Nanobody design against a phosphopantetheine binding protein

The target was a phosphopantetheine binding protein from Pseudonocardiaceae, or possibly one domain of it. The site of interest spanned helices and their neighbouring loops.

Target sequence: MTVETMETSVLEIFRNVLRNADIGEEADFFEAGGDSLLAIDAIQQIGELVGKDLDPVVIFMYPTPASCAGAVMDLG

Starting nanobody: QVQLVESGGGLVQAGGSLRLSCAASRRDSIIYRMAWFRQAPGKEREFVAKINIGPGTTTYGDSVKGRFTISRDKGKNTVYLQMDSLKPEDTAVYYCAALAVTRVGGLYERYEYWGQGTQVTVSS

Modelled complex:
């Protein structure tokens, strides 16, 4: 999966989880109304996409779709 | 649990520079954002700068953009505020703040921590 495709997939997951189709790749998950429960939901969906068990801390550290996608691509 | 200690404040002439430091110590918490705020007498606290610890991305308040720079020590929980081209209007108590997460009962709880502040005085 390319970085560009990962960013698009993470963006769509954020939009669905936050019920906000208008956020972009630079929108901060928590500034856009996210919380810890929604972060867990989002990271589980991203984990299923990449076949890995991901820690929700990733979304706190990398809270935009662009930064989160980059972190996920780099994590083993 | 996070503790923040600011240093580097003082008296400086207009046009001068200062560098503030904020050392963070933590136990059982992960810091994901650090920031500087300031408060002049009789005014509300004003956002100055923030840095996202993961990607290192920075954001600045409009009144300081181009003059102040937030940075961090890689591998340490220390952030800096380099303040250049200082103006009397920059006179304030500068506060370091951190956003952190702690695992509580299977969830991640967000907490906000503040330092005690350091005085910056810019004379004309």
């Amino acid at each position: 999966m390319t970085v560009e495709t990962m960013e698009t997939s993470v963006l769509e997951i954020f939009r669905n989880v936050l019920r906000n189709a208008d956020i972009g790749e630079e929108a901060d998950f928590f500034e856009a109304g996210g919380d810890s429960l929604l972060a867990i939901d989002a990271i589980q969906q991203i984990g299923e996409l990449v076949g890995k068990d991901l820690d929700p801390v990733v979304i706190f550290m990398y809270p935009t779709p662009a930064s989160c996608a980059g972190a996920v691509m780099d994590l083993g | 649990q996070v503790q923040l200690v600011e240093s580097g404040g003082g008296l400086v002439q207009a046009g001068g520079s200062l560098r503030l430091s904020c050392a963070a110590s933590r136990r059982d918490s992960i810091i994901y954002r650090m920031a500087w705020f300031r408060q002049a007498p009789g005014k509300e606290r004003e956002f100055v700068a923030k840095i996202n610890i993961g990607p290192g991305t920075t954001t600045y308040g409009d009144s300081v953009k181009g003059r102040f720079t937030i940075s961090r020590d890689k591998g340490k929980n220390t952030v800096y505020l380099q303040m250049d081209s200082l103006k009397p209007e920059d006179t304030a108590v500068y506060y370091c703040a951190a956003l952190a997460v702690t695992r509580v009962g299977g969830l991640y709880e967000r907490y906000e921590y503040w330092g005690q502040g350091t005085q910056v005085t810019v004379s004309s």

Structures and outcomes alike were computed rather than measured, with each effect judged by comparing predicted interfaces. Residues were numbered sequentially along each chain, without an antibody scheme. Every swap was made in the binder, on the best design so far, called the current lead.

1. We began in CDR3 with L107->I and Y108->N, which ranked lower than the starting design. Neither version had a reliable position on the target, so contacts could not explain the difference.

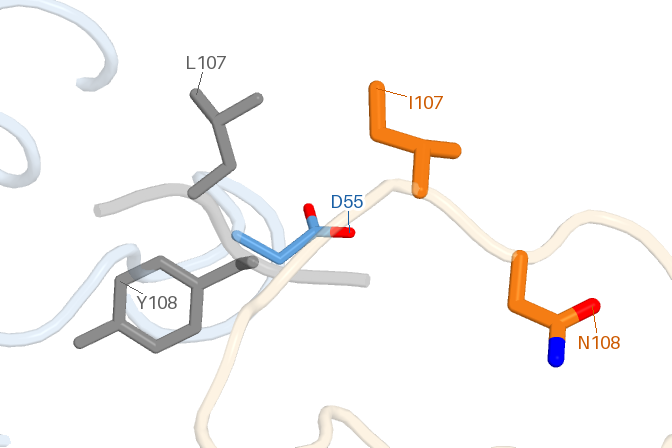
Y108->N and L107->I near target D55, with the old binder laid onto the new pose; close-ups show old side chains in gray, new ones in orange and target residues in blue. Each close-up shows one of several predicted models, with close polar atoms joined by dashes; some don't hold up in repeat predictions, and the text doesn't count them.

2. N52->L, in CDR2, ranked higher and became the current lead. The model now placed the binder with confidence, its leucine resting against target P63. Trading a polar amide for a hydrocarbon side chain plausibly suited the nonpolar proline ring.

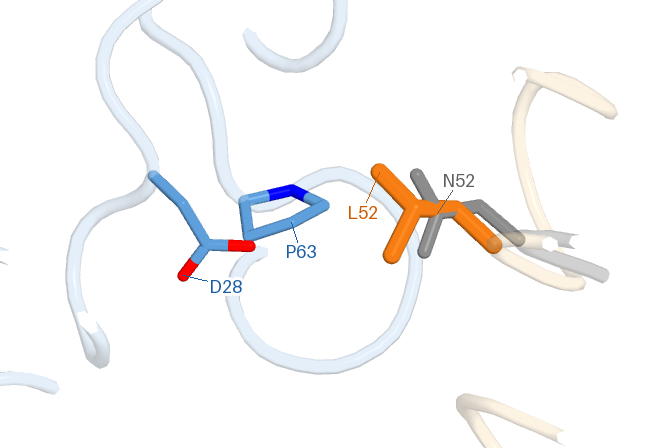
N52->L with target D28 and P63.

3. Y108->S, in CDR3, was expected to hurt badly. The tyrosine had lain against target P56 and F60, hydrogen bonding to D55 and, through its backbone, to S36. With serine, the binder's placement became uncertain, perhaps because so small a side chain could not cover the same nonpolar surface.

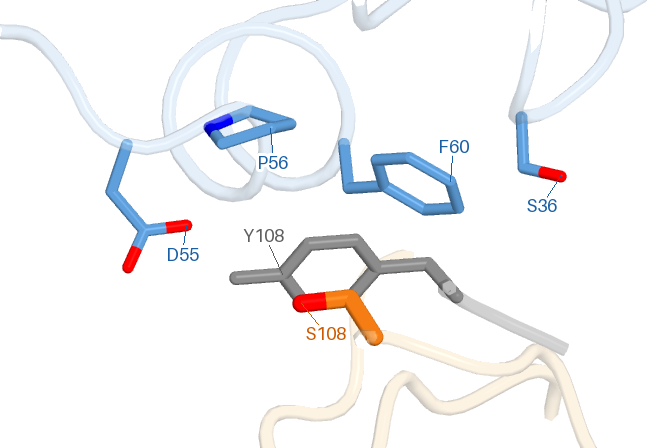
Y108->S with target S36, D55, P56 and F60.

4. Y32->H, G54->P and Y108->P, one swap in each CDR, made the design far less likely to bind, by the model. Binder Y32 had touched target F60 and M61, and binder G54 had shared a backbone hydrogen bond with M61. No dependable pose remained. Proline restricts the backbone and lacks an amide hydrogen, which may have mattered at 54 or 108, but the blame could not be divided.

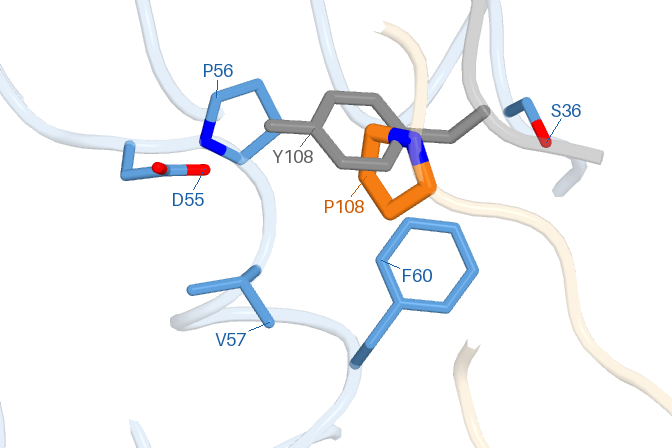
Y108->P with target S36, D55, P56, V57 and F60.

5. Y108->A ranked lower and left the pose unresolved. Alanine is nonpolar, but its methyl group was probably too small to replace a ring against target P56 and F60.

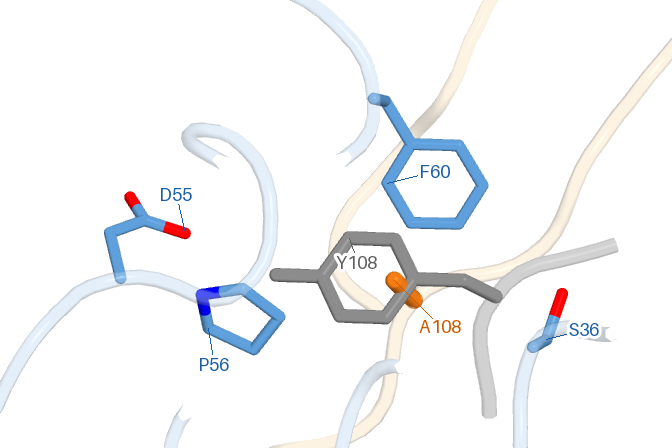
Y108->A beside target S36, D55, P56 and F60.

6. In CDR1, R33->N ranked far lower. The arginine had formed salt bridges with target D28 and E31, and without it the model could not settle on a pose. Short, neutral asparagine presumably lacked the reach and charge for this acidic patch.

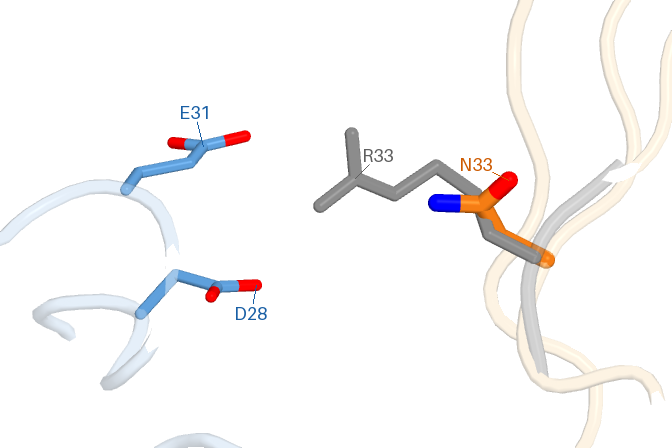
R33->N, laid onto the earlier design's pose, with target D28 and E31.

7. I31->F and Y32->M, also in CDR1, were together expected to hurt. Binder I31 had only grazed target M61, while Y32 had leaned on both F60 and M61. The variant could not be placed reliably, and neither swap could be singled out.

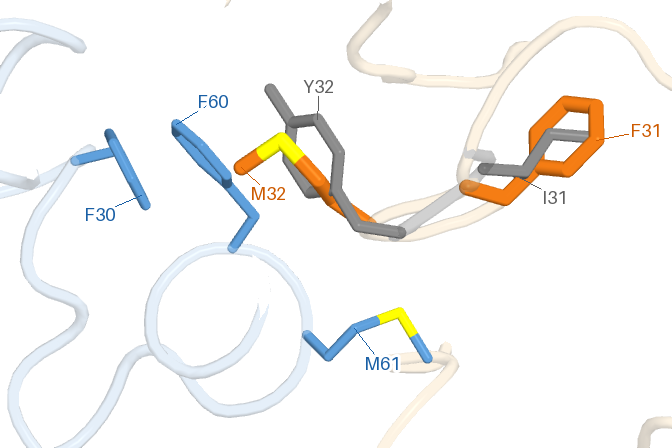
Y32->M and I31->F with target F30, F60 and M61.

8. R110->M, in CDR3, made binding more likely, by the model, and joined L52 in the current lead. Methionine kept the arginine's contacts with target F30 and F60 and also reached D35 and S36. A flexible, uncharged chain may have fitted better beside those aromatic rings.

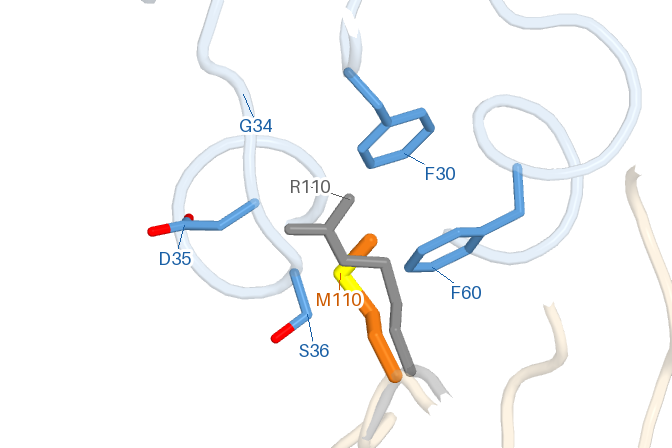
R110->M with target F30, G34, D35, S36 and F60.

9. Pairing I31->M with Y108->V gave a design that ranked lower. Binder position 31 still only brushed target M61. Valine touched target S36, P56 and F60 but made none of the tyrosine's hydrogen bonds. That pointed toward position 108, although the trial did not isolate it.

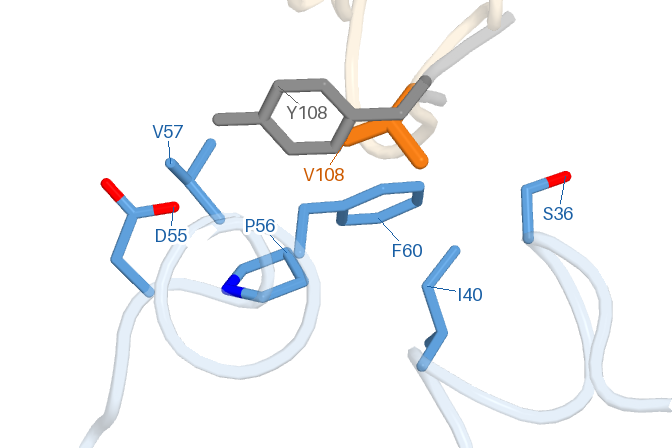
Y108->V with target S36, I40, D55, P56, V57 and F60.

10. Y32->E was expected to hurt greatly. Glutamate still lay against target F60 and M61, where burying a charge was probably costly. Elsewhere, binder I30 shifted from target V57 to M61, binder G54 lost its backbone bond to M61, and binder M110 lost touch with target S36.

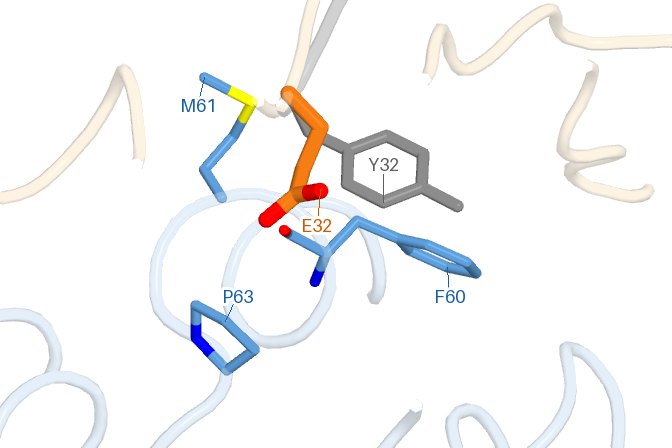
Y32->E with target F60, M61 and P63.

11. I53->L, in CDR2, left the ranking essentially unchanged and was not kept. Isoleucine had sat against target M61, whereas leucine scarcely reached it, suggesting that this contact had some slack.

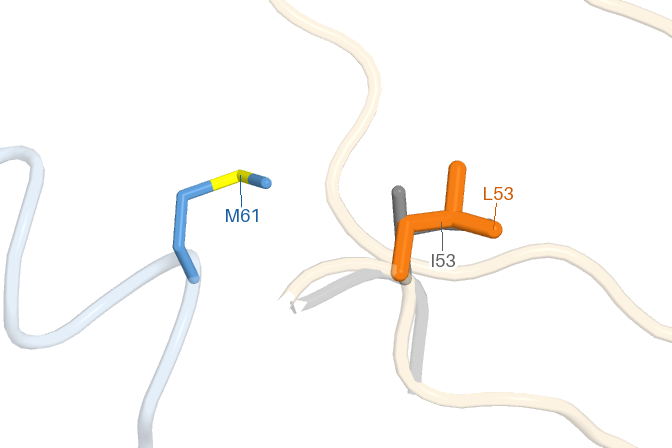
I53->L with target M61.

12. With M110->F, the design ranked far lower. Phenylalanine still met target F30, S36 and F60, but no longer D35. That small change hardly explained so large a drop, though a rigid ring may have fitted poorly where methionine could bend.

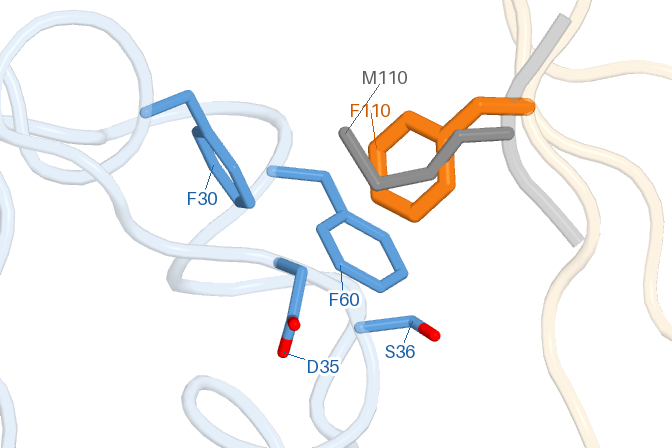
M110->F with target F30, D35, S36 and F60.

13. L52->I in CDR2 and R103->Y in CDR3 made binding less likely, by the model. Isoleucine preserved the contact with target P63, but tyrosine gave up the arginine's salt bridge to target D55 and found no lasting partner. Binder P55 also parted from target S67. The lost charge pair was a plausible cause, though it was not tested alone.

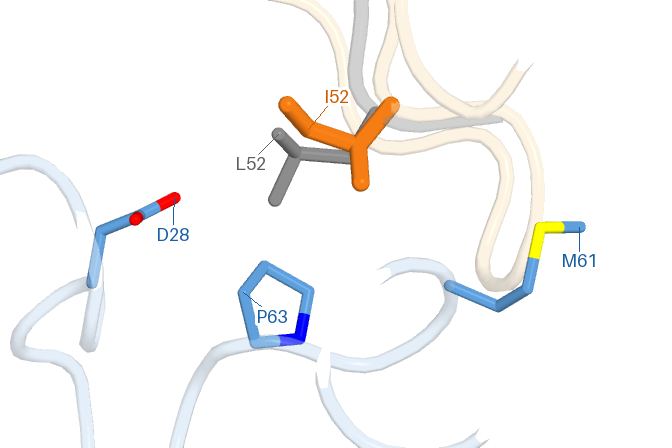
L52->I with target D28, M61 and P63.

14. Y32->T with Y108->F was expected to help, and both entered the current lead. Threonine stayed against target F60 and M61. Phenylalanine lost the hydrogen bond to target D55, kept the backbone bond to S36 and the packing on P56 and F60, and added V57. Meanwhile, binder R33 gained contact with target P63, binder G54 lost its bond to target M61, and binder M110 left target S36. Neither swap could claim the gain, but the hydroxyl at 108 appeared dispensable.

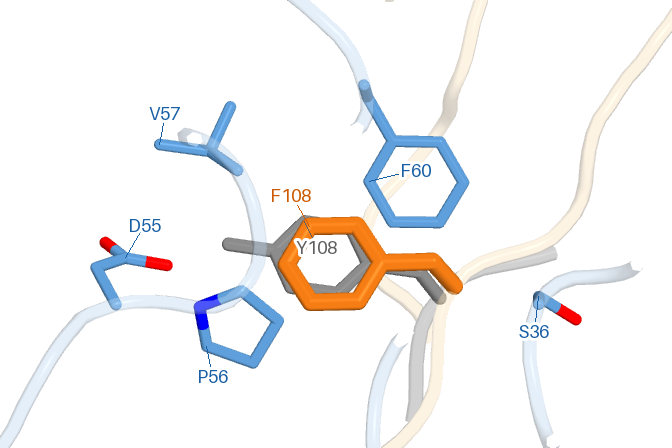
Y108->F with target S36, D55, P56, V57 and F60.

15. I30->L, I53->K and V101->Y, spread across the three CDRs, ranked far lower. Binder position 30 lost its faint contact with target V57 and M61, and lysine only skimmed M61, where isoleucine had packed. Tyrosine kept the valine's contact with target F60 and extended to V57. Charge beside a nonpolar patch, or crowding at 101, could have been responsible.

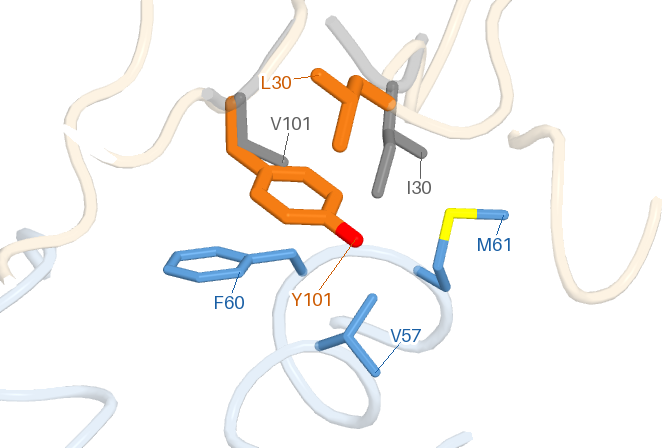
V101->Y and I30->L with target V57, F60 and M61.

16. After I30->V, R33->T and L52->K, the design was far less likely to bind, by the model, and had no trustworthy pose. Binder I30 had been marginal, but R33 had formed a salt bridge with target D28, hydrogen bonded to the F60 backbone and, like binder L52, touched target P63. The result fitted the earlier single swaps at 33 and 52, without showing which mattered more.

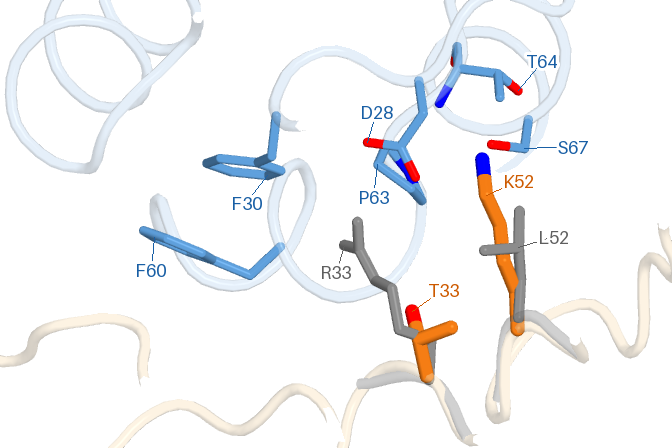
R33->T and L52->K, laid onto the earlier design's pose, with target D28, F30, F60, P63, T64 and S67.

17. T32->V in CDR1 with G106->Y in CDR3 ranked about level, so the current lead stood. Valine, similar in shape to threonine, met the same target residues, F60 and M61. Tyrosine just reached target I40, where glycine had made no stable contact, apparently adding little.

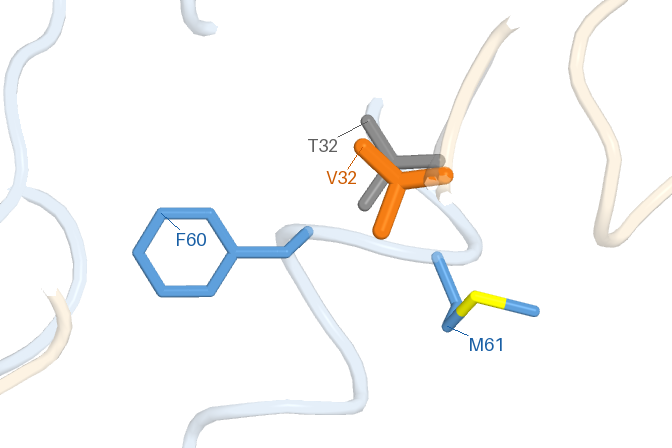
T32->V with target F60 and M61.

18. L99->S, F108->W and Y111->S, all in CDR3, ranked higher and were carried forward. Binder positions 99 and 111 had no persistent target contact before or after. Tryptophan kept the backbone bond to target S36 and the packing on P56 and F60, while exchanging V57 for I40. Binder R33 lost contact with target P63. The larger ring may have covered its patch better, though the serines could have helped indirectly through loop shape.

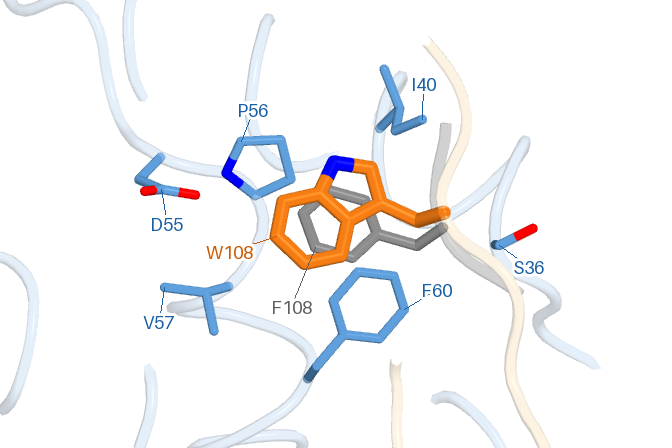
F108->W with target S36, I40, D55, P56, V57 and F60.

That design was the best overall, differing from the start by Y32->T, N52->L, L99->S, Y108->W, R110->M and Y111->S. It ranked far higher than the starting nanobody, and its interface was predicted with moderate confidence.

Final nanobody: QVQLVESGGGLVQAGGSLRLSCAASRRDSIITRMAWFRQAPGKEREFVAKILIGPGTTTYGDSVKGRFTISRDKGKNTVYLQMDSLKPEDTAVYYCAASAVTRVGGLWEMSEYWGQGTQVTVSS

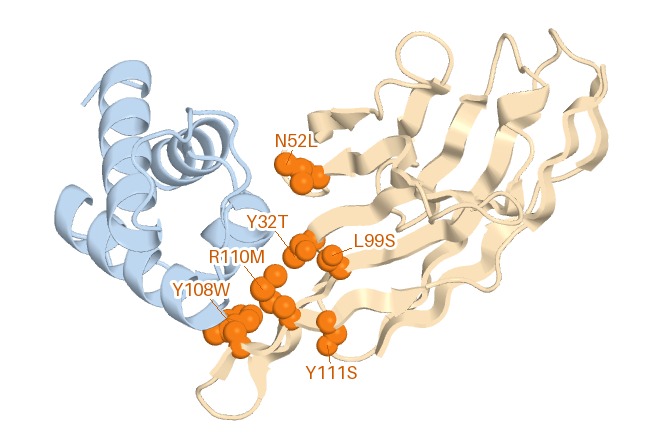
The whole final complex, with the target in pale blue, the binder in pale orange and side chains that differ from the start as orange spheres.

So what did this target want from a binder? The predictions favored nonpolar cover around target F60. That meant an aromatic ring at binder position 108, also reaching target P56, a flexible methionine at 110 beside target F30, and the retained valine at 101. They also favored leucine at binder position 52 against target P63, with a compact, uncharged residue at 32 and an aliphatic one at 53 beside target M61. Binder P55 extended this surface to target Y62 and S67. Positive charge suited the acidic patch, where binder R33 paired with target D28, and binder K50 with D28 and E31.

On the binder, the predictions argued against small or nonaromatic residues at 108, a negative charge at 32, phenylalanine at 110 and losing the arginine at 33. With less certainty, because those swaps came in groups, they also disfavored lysine at 52 or 53 and giving up R103.